# Fitting a helical minibinder to an ArsR-type domain

How do you cover a surface where greasy side chains lie among charged ones? Burying nonpolar groups is favorable, but a polar group stripped of water needs a new partner. That is the problem posed by this target, a bacterial HTH arsR-type domain-containing protein, to a 93-residue minibinder.

Target sequence: MEEKKKGTFRIKRETHTVSQQVKDNLKAYNKIKKQVIEAMGDEELTIPQIAAKLNMSQPDTLYYVMSLLKFGTVVAAGIDDMDEYYYYKLKK

Starting binder: SPAKLEKKLEKYLEKAEELVEAVDNDDDLDDDDGKAAIAKFDAIMKAAAVEAVKDLKINKRGKKIAEIIIKDFLKLIDLKEKLYKIIEKKLSQ

Structure prediction before any mutation:
Amino acid sequence: MEEKKKGTFRIKRETHTVSQQVKDNLKAYNKIKKQVIEAMGDEELTIPQIAAKLNMSQPDTLYYVMSLLKFGTVVAAGIDDMDEYYYYKLKK
Amino acid sequence: SPAKLEKKLEKYLEKAEELVEAVDNDDDLDDDDGKAAIAKFDAIMKAAAVEAVKDLKINKRGKKIAEIIIKDFLKLIDLKEKLYKIIEKKLSQ
């Protein structure tokens, strides 16, 4: 294992580090979006139900569901009188 | 209450809008500033999501709560997309 000097790293530093971070964030985001889609399948699910299926926090799950809703992959399915939550489903 | 949630989410929207505007107007933005802006936006989004999930289990007007959450989070997501585009434009030379 070889320690790299500061000067060497400034060239390899990838001064596009924020650009690489944006690209990496988008890749991770798209991977998780795919997982949410697979978890939902043909079901109408609440955000807590999706979170539980994916072992994901509810705030994170809310974010991804809203993103999928913005892009038209998910639609609101409504609420029934017996349930305490709003349901979402994949658009056909 | 729906009104209380709406007021809280609108405050997060205002913070997010101010952040994006500040980045857009910063002609001396560097990589560290860009990374800090992304981190700040993610914190705002997370705080808004934490507030919103407190109201997911509701006993009354779930439809109205869901409509508020959908409205404000679609705006936050648009702002995040805008922030990324601004950063890319300024720093991807």
């Amino acid at each position: 294992m070889e320690e790299k000097k500061k000067g060497t790293f400034r060239i390899k530093r990838e001064t596009h580090t924020v650009s690489q971070q944006v690209k990496d964030n988008l890749k991770a985001y798209n991977k998780i979006k795919k997982q949410v889609i697979e978890a939902m399948g043909d079901e109408e699910l609440t955000i807590p139900q999706i979170a539980a299926k994916l072992n994901m926090s509810q705030p994170d799950t809310l974010y991804y569901v809203m993103s999928l809703l913005k892009f038209g992959t998910v639609v609101a399915a409504g609420i029934d009188d017996m349930d305490e939550y709003y349901y979402y489903k994949l658009k056909k | 209450s729906p009104a209380k949630l709406e007021k809280k989410l609108e405050k997060y929207l205002e913070k997010a809008e101010e952040l994006v505007e500040a980045v857009d107007n910063d002609d001396d933005l560097d990589d560290d500033d860009g990374k800090a802006a992304i981190a700040k936006f993610d914190a705002i989004m997370k705080a808004a999501a934490v507030e919103a999930v407190k109201d997911l289990k509701i006993n009354k007007r779930g439809k109205k709560i869901a409509e508020i959450i959908i409205k404000d989070f679609l705006k936050l997501i648009d702002l995040k997309e805008k922030l990324y585009k601004i950063i890319e434009k300024k720093l991807s030379q």

All structures and outcomes here come from computational prediction, and none has been confirmed by experiment.

The binder meets the target with its second and third helices and the loop between them. Each round mutates the incumbent, the best binder so far. Mutations arrive in groups, so explanations are inferences.

## Helix 2 and its neighbors

Problem 1. Do alanine 49 to arginine and leucine 56 to valine give better predicted affinity than the starting binder has?

Solution. No, far poorer. Both positions lie in helix 2. Arg49 keeps its contact with target Pro59, reaches Tyr63 and forms a salt bridge with Asp60. However, the shorter Val56 loses leucine's hold on target Ile47, Pro48 and Tyr85, and the binder's loop loses a backbone hydrogen bond to target Glu84. The lost packing may outweigh the new charge pair.

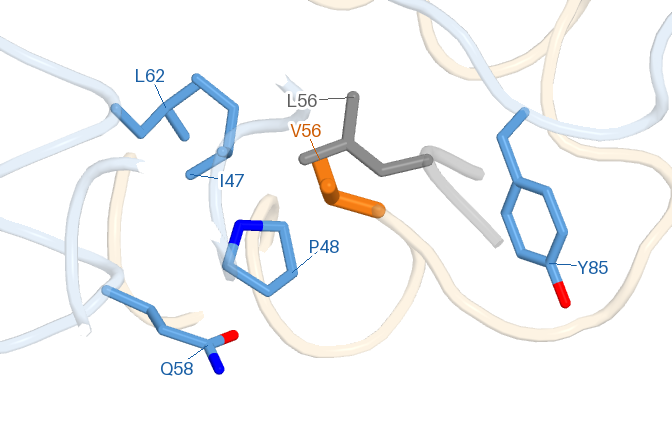
Leucine 56 to valine near target Ile47, Pro48 and Tyr85, with the old side chain gray, the new one orange and target residues blue. Dashes in these pictures mark polar contacts in a single prediction; the text goes by what most predictions agree on, which may be fewer bonds.

Problem 2. Do aspartate 31 to glutamine, leucine 56 to threonine and tyrosine 84 to asparagine make the binder bind better?

Solution. No, it is predicted to bind worse. In helix 2, Gln31 reaches further than aspartate, resting on target Thr17 and hydrogen bonding to the Val18 backbone. But Thr56 only grazes the target, and Asn84 in helix 3 keeps target Val22 while giving up Leu26 and a hydrogen bond to Asn25. Either shortening could be responsible.

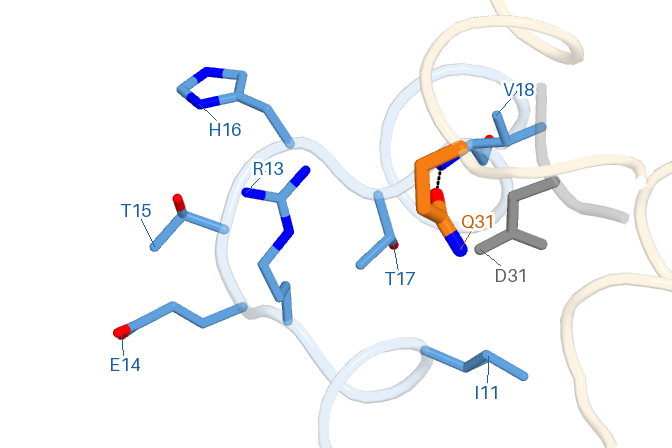
Aspartate 31 to glutamine beside target His16, Thr17 and Val18.

Problem 3. How is binding affected by valine 50 to arginine and leucine 56 to alanine?

Solution. Negatively, in the prediction. Arg50 in helix 2 meets target Pro59 as valine did, but Ala56 hardly reaches target Tyr85, and the binder shifts position. Every smaller residue at 56 has accompanied a decline, suggesting that leucine's reach matters. The starting binder remains the incumbent.

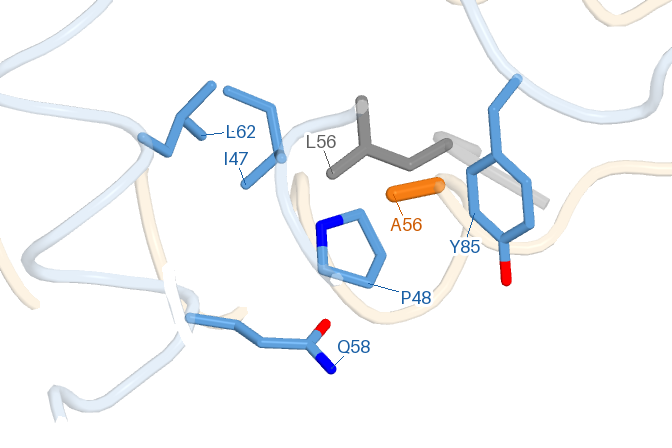
Leucine 56 to alanine near target Ile47, Pro48 and Tyr85.

Problem 4. Do aspartate 31 to glutamate and glutamate 88 to leucine give better predicted affinity than the incumbent has?

Solution. Yes, better, and both are carried forward. Glu31, one carbon longer than aspartate, lies against target Thr17 and hydrogen bonds to the Val18 backbone. Late in helix 3, Leu88 covers target Val18 and Ser19, where glutamate made no lasting contact. Pairing the backbone and burying the valine plausibly both help. The loop's bond to target Glu84 disappears here too, so losing it need not mean a decline.

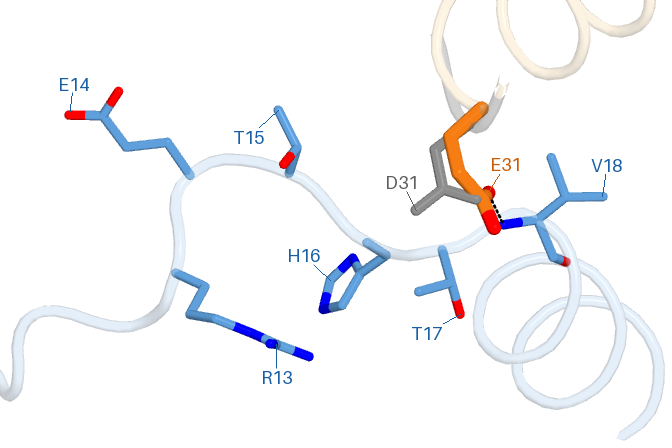
Aspartate 31 to glutamate beside target His16, Thr17 and Val18.

## The middle of the interface and its flanks

Problem 5. Do arginine 61 to tyrosine and isoleucine 69 to leucine make the binder bind better?

Solution. No, predicted binding is much worse. In the loop, Arg61 only brushed target Glu84, and tyrosine finds no stable partner. In helix 3, Ile69 sat firmly against target Leu62, whereas leucine just skims Leu62 and Met66. The two isomers branch at different carbons, so shape may matter here.

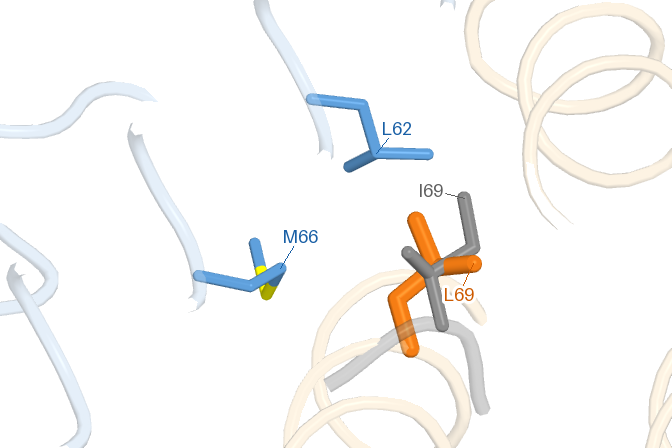
Isoleucine 69 to leucine facing target Leu62 and Met66.

Problem 6. How is binding affected by alanine 49 to leucine and tyrosine 84 to glutamate?

Solution. Hardly at all, as modelled, so the incumbent stays. Leu49 extends from target Pro59 to Leu62 and Tyr63. Meanwhile, Glu84 on the binder loses tyrosine's hydrogen bond to target Asn25, and binder Lys46 loses its salt bridge with target Asp60. Gains and losses may cancel.

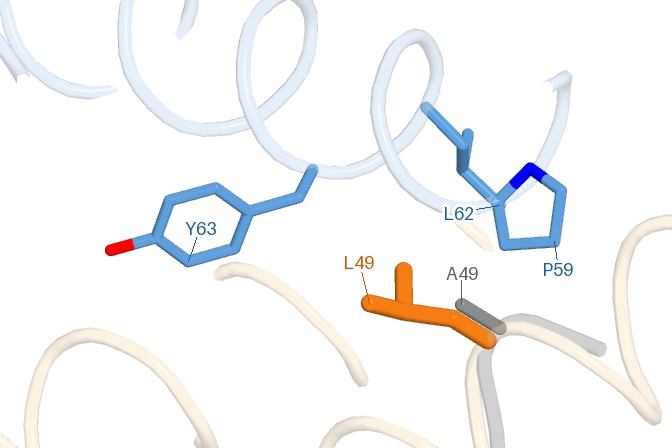
Alanine 49 to leucine near target Pro59, Leu62 and Tyr63.

Problem 7. Do glutamate 31 to tyrosine and aspartate 78 to tyrosine give better predicted affinity than the incumbent has?

Solution. No, far poorer. Tyr31 gives up the contact with target Thr17 and the hydrogen bond to the Val18 backbone. In helix 3, Tyr78 cannot replace aspartate's salt bridge with target Lys70. Both rings end up scarcely touching the target, apparently a poor trade for well-placed polar partners.

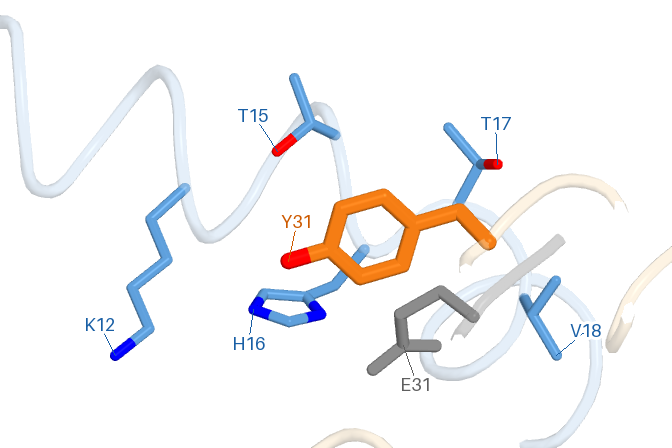
Glutamate 31 to tyrosine beside target His16, Thr17 and Val18.

Problem 8. Do alanine 49 to tryptophan, lysine 57 to asparagine and isoleucine 77 to serine make the binder bind better?

Solution. No, computed binding falls sharply. In helix 3, Ile77 covered target Met66, Ser67 and Lys70, which the small, polar serine fails to do. Trp49 meets only target Pro59 despite its bulk, and Asn57 in the loop loses lysine's faint contacts. The binder shifts, perhaps through both crowding at 49 and lost packing at 77.

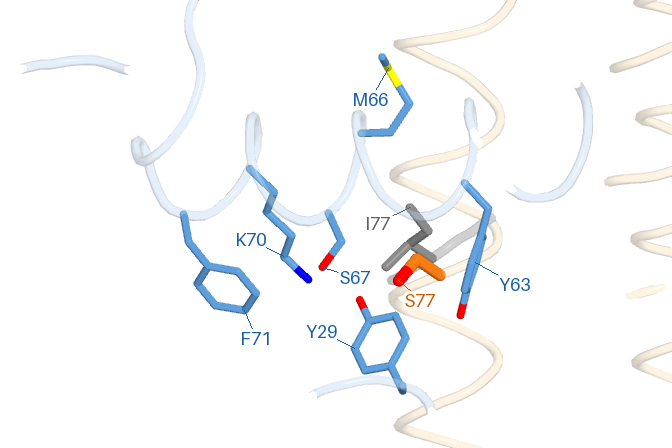
Isoleucine 77 to serine near target Tyr63, Met66, Ser67 and Lys70.

Problem 9. How is binding affected by alanine 49 to leucine and isoleucine 77 to phenylalanine?

Solution. Predicted binding is about unchanged, and neither mutation is kept. Phe77 retains isoleucine's partners and adds target Tyr63. Leu49 again spreads onto target Leu62 and Tyr63, and again binder Lys46 parts from target Pro59 and Asp60, which may offset the added packing.

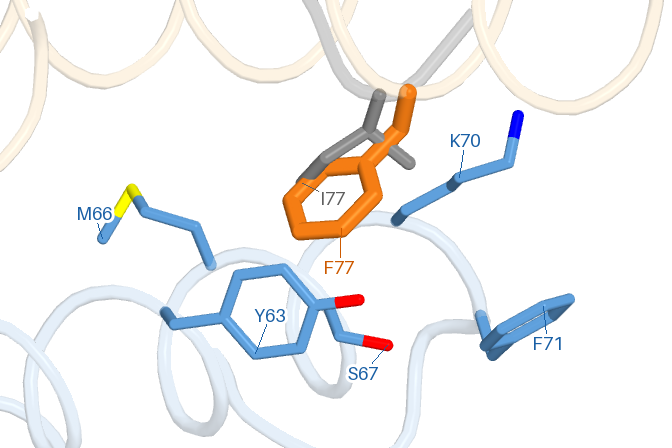
Isoleucine 77 to phenylalanine near target Tyr63, Met66, Ser67 and Lys70.

## The loop, helix 3 and the rim

Problem 10. Do glutamate 31 to arginine, lysine 57 to aspartate and lysine 60 to leucine give better predicted affinity than the incumbent has?

Solution. No, far poorer. The complex cannot be placed reliably, so the new contacts are unknown. Both loop lysines touched the target only lightly. Arginine at 31 cannot accept a hydrogen bond from the target's Val18 backbone as glutamate can, which is one possible cause.

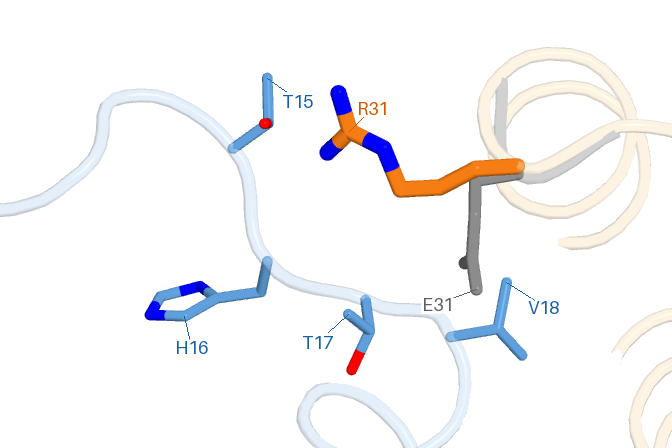
Glutamate 31 to arginine, overlaid on the incumbent's pose beside target His16, Thr17 and Val18.

Problem 11. Do arginine 61 to asparagine, leucine 74 to phenylalanine and isoleucine 77 to phenylalanine make the binder bind better?

Solution. Yes, predicted binding goes up, and all three join the incumbent. In helix 3, Phe74 takes over leucine's place against target Leu69 and Lys70, while Phe77 adds target Tyr63. Asn61 merely brushes target Asp83, but the neighboring binder Gly62 and Lys63 now hydrogen bond to Asp83 through their backbones. Phe77 brought no gain alongside Leu49, so the benefit may depend on this combination or on the resettled loop.

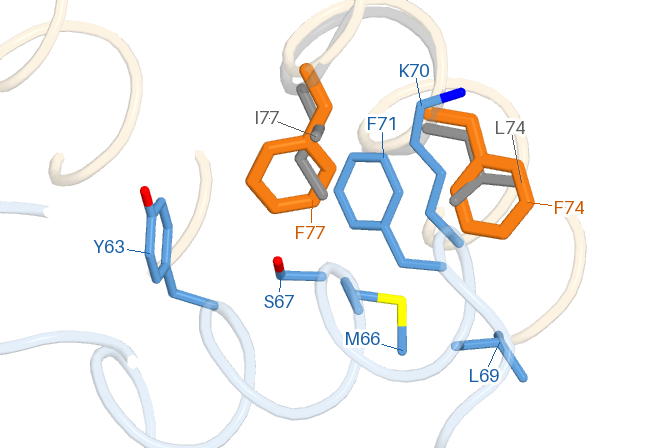
Isoleucine 77 to phenylalanine and leucine 74 to phenylalanine near target Tyr63, Met66, Leu69 and Lys70.

Problem 12. How is binding affected by lysine 63 to glutamine, phenylalanine 73 to glutamate and isoleucine 87 to lysine?

Solution. Very negatively, in the prediction, and no trustworthy arrangement emerges. All three lie in helix 3. Phe73 covered target Leu62 and Met66, and Ile87 covered target Val18, so charges now replace groups that faced nonpolar surface. That seems a likelier cause than the mutation at 63, whose bond to target Asp83 used the backbone.

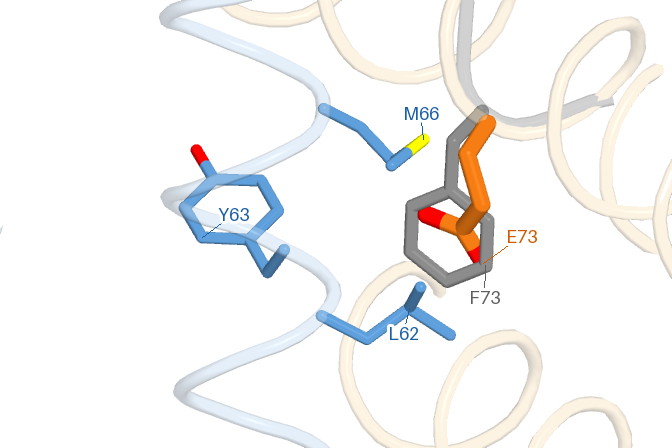
Phenylalanine 73 to glutamate near target Leu62, Tyr63 and Met66.

Problem 13. Do lysine 46 to alanine, asparagine 59 to proline and phenylalanine 74 to asparagine give better predicted affinity than the incumbent has?

Solution. No, about equal, so none is kept. Lys46 in helix 2 no longer had a lasting contact to lose. Proline at loop position 59 loosens the contact with target Glu84, and Asn74 only grazes target Lys70. New packing elsewhere, including binder Leu56 against target Pro48, may compensate. A ring at 74 appears dispensable.

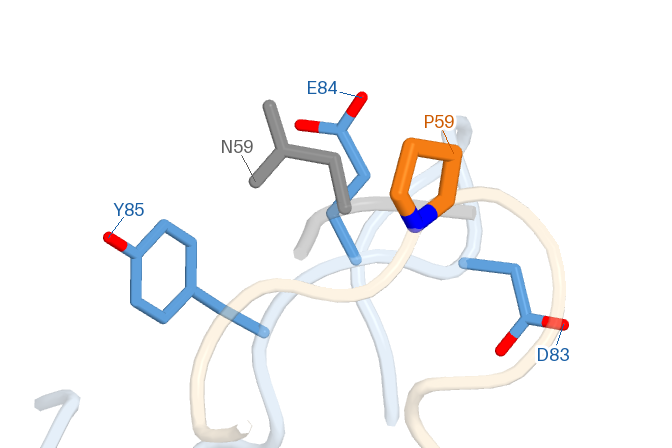
Asparagine 59 to proline beside target Asp83, Glu84 and Tyr85.

Problem 14. Do lysine 60 to leucine, glycine 62 to valine and leucine 88 to lysine make the binder bind better?

Solution. No, it is predicted to bind far worse. At the start of helix 3, Val62 touches target Glu84, Tyr85 and Tyr86, but the backbone bonds to Asp83 vanish, perhaps because a side chain prevents close approach. Lys88 abandons target Val18 and Ser19, and Leu60 loses a faint contact with target Asp83.

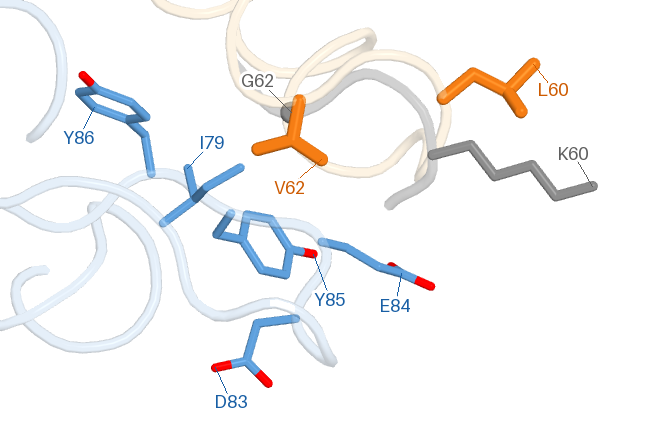
Glycine 62 to valine and lysine 60 to leucine near target Asp83, Glu84, Tyr85 and Tyr86.

Problem 15. How is binding affected by valine 50 to alanine, asparagine 59 to alanine and phenylalanine 74 to tyrosine?

Solution. It isn't, really, as computed, and the incumbent stands. The alanines loosen contacts with target Pro59 and Glu84, respectively. Tyr74 keeps the ring's packing and adds a hydrogen bond to the backbone of target Leu69. These changes may balance, or each may matter little.

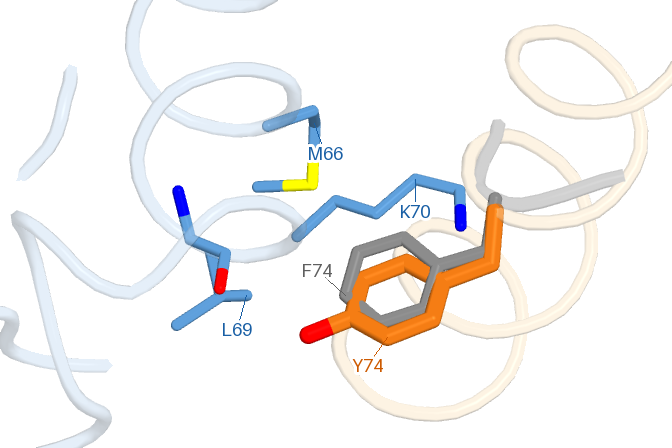
Phenylalanine 74 to tyrosine near target Met66, Leu69 and Lys70.

Problem 16. Do isoleucine 69 to valine and phenylalanine 77 to leucine give better predicted affinity than the incumbent has?

Solution. No, about equal, and neither is kept. Val69, branched like isoleucine, still meets target Leu62 and Met66, and Leu77 keeps all of phenylalanine's partners. The backbone bonds to target Asp83 disappear while binder Lys46 regains its salt bridge with target Asp60, possibly an even exchange.

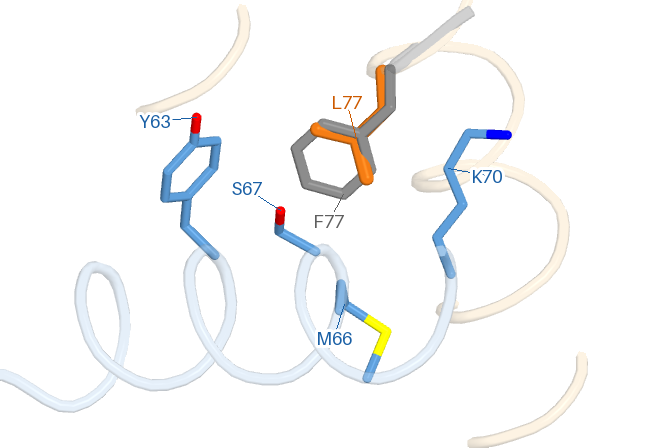
Phenylalanine 77 to leucine near target Tyr63, Met66, Ser67 and Lys70.

## The whole interface

The best design comes from round 11 and carries Glu31, Asn61, Phe74, Phe77 and Leu88. It is predicted to bind better than the starting binder, with a confidently modelled interface.

Final binder: SPAKLEKKLEKYLEKAEELVEAVDNDDDLDEDDGKAAIAKFDAIMKAAAVEAVKDLKINKNGKKIAEIIIKDFFKLFDLKEKLYKIILKKLSQ

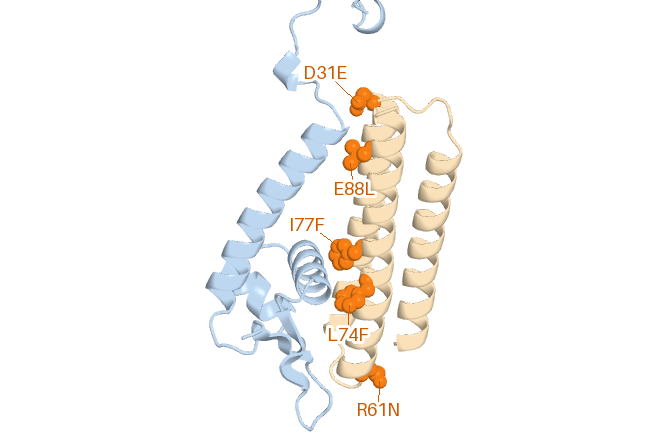
The final complex, with the target pale blue, the binder pale orange and side chains that differ from the start as orange spheres.

What does this target want? The predictions favor a nonpolar core against target Leu62, Tyr63 and Met66, supplied by binder isoleucine or valine at 69, phenylalanine at 73, and phenylalanine or leucine at 77. On one flank, they favor binder Leu56 reaching target Ile47. On the other, they favor binder Ile87 and Leu88 over target Val18, with Glu31 bonding to its backbone. Binder Asp78 pairs with target Lys70, and binder Gly62 leaves room to approach target Asp83. Binder positions 59 and 74 look tolerant, while enlarging 49 brings no net gain.

Although no mutation was tried alone, the predictions advise against shortening binder residue 56, putting charges at 73, 87 or 88, placing serine at 77 or valine at 62, and trading the acids at 31 and 78 for aromatic rings.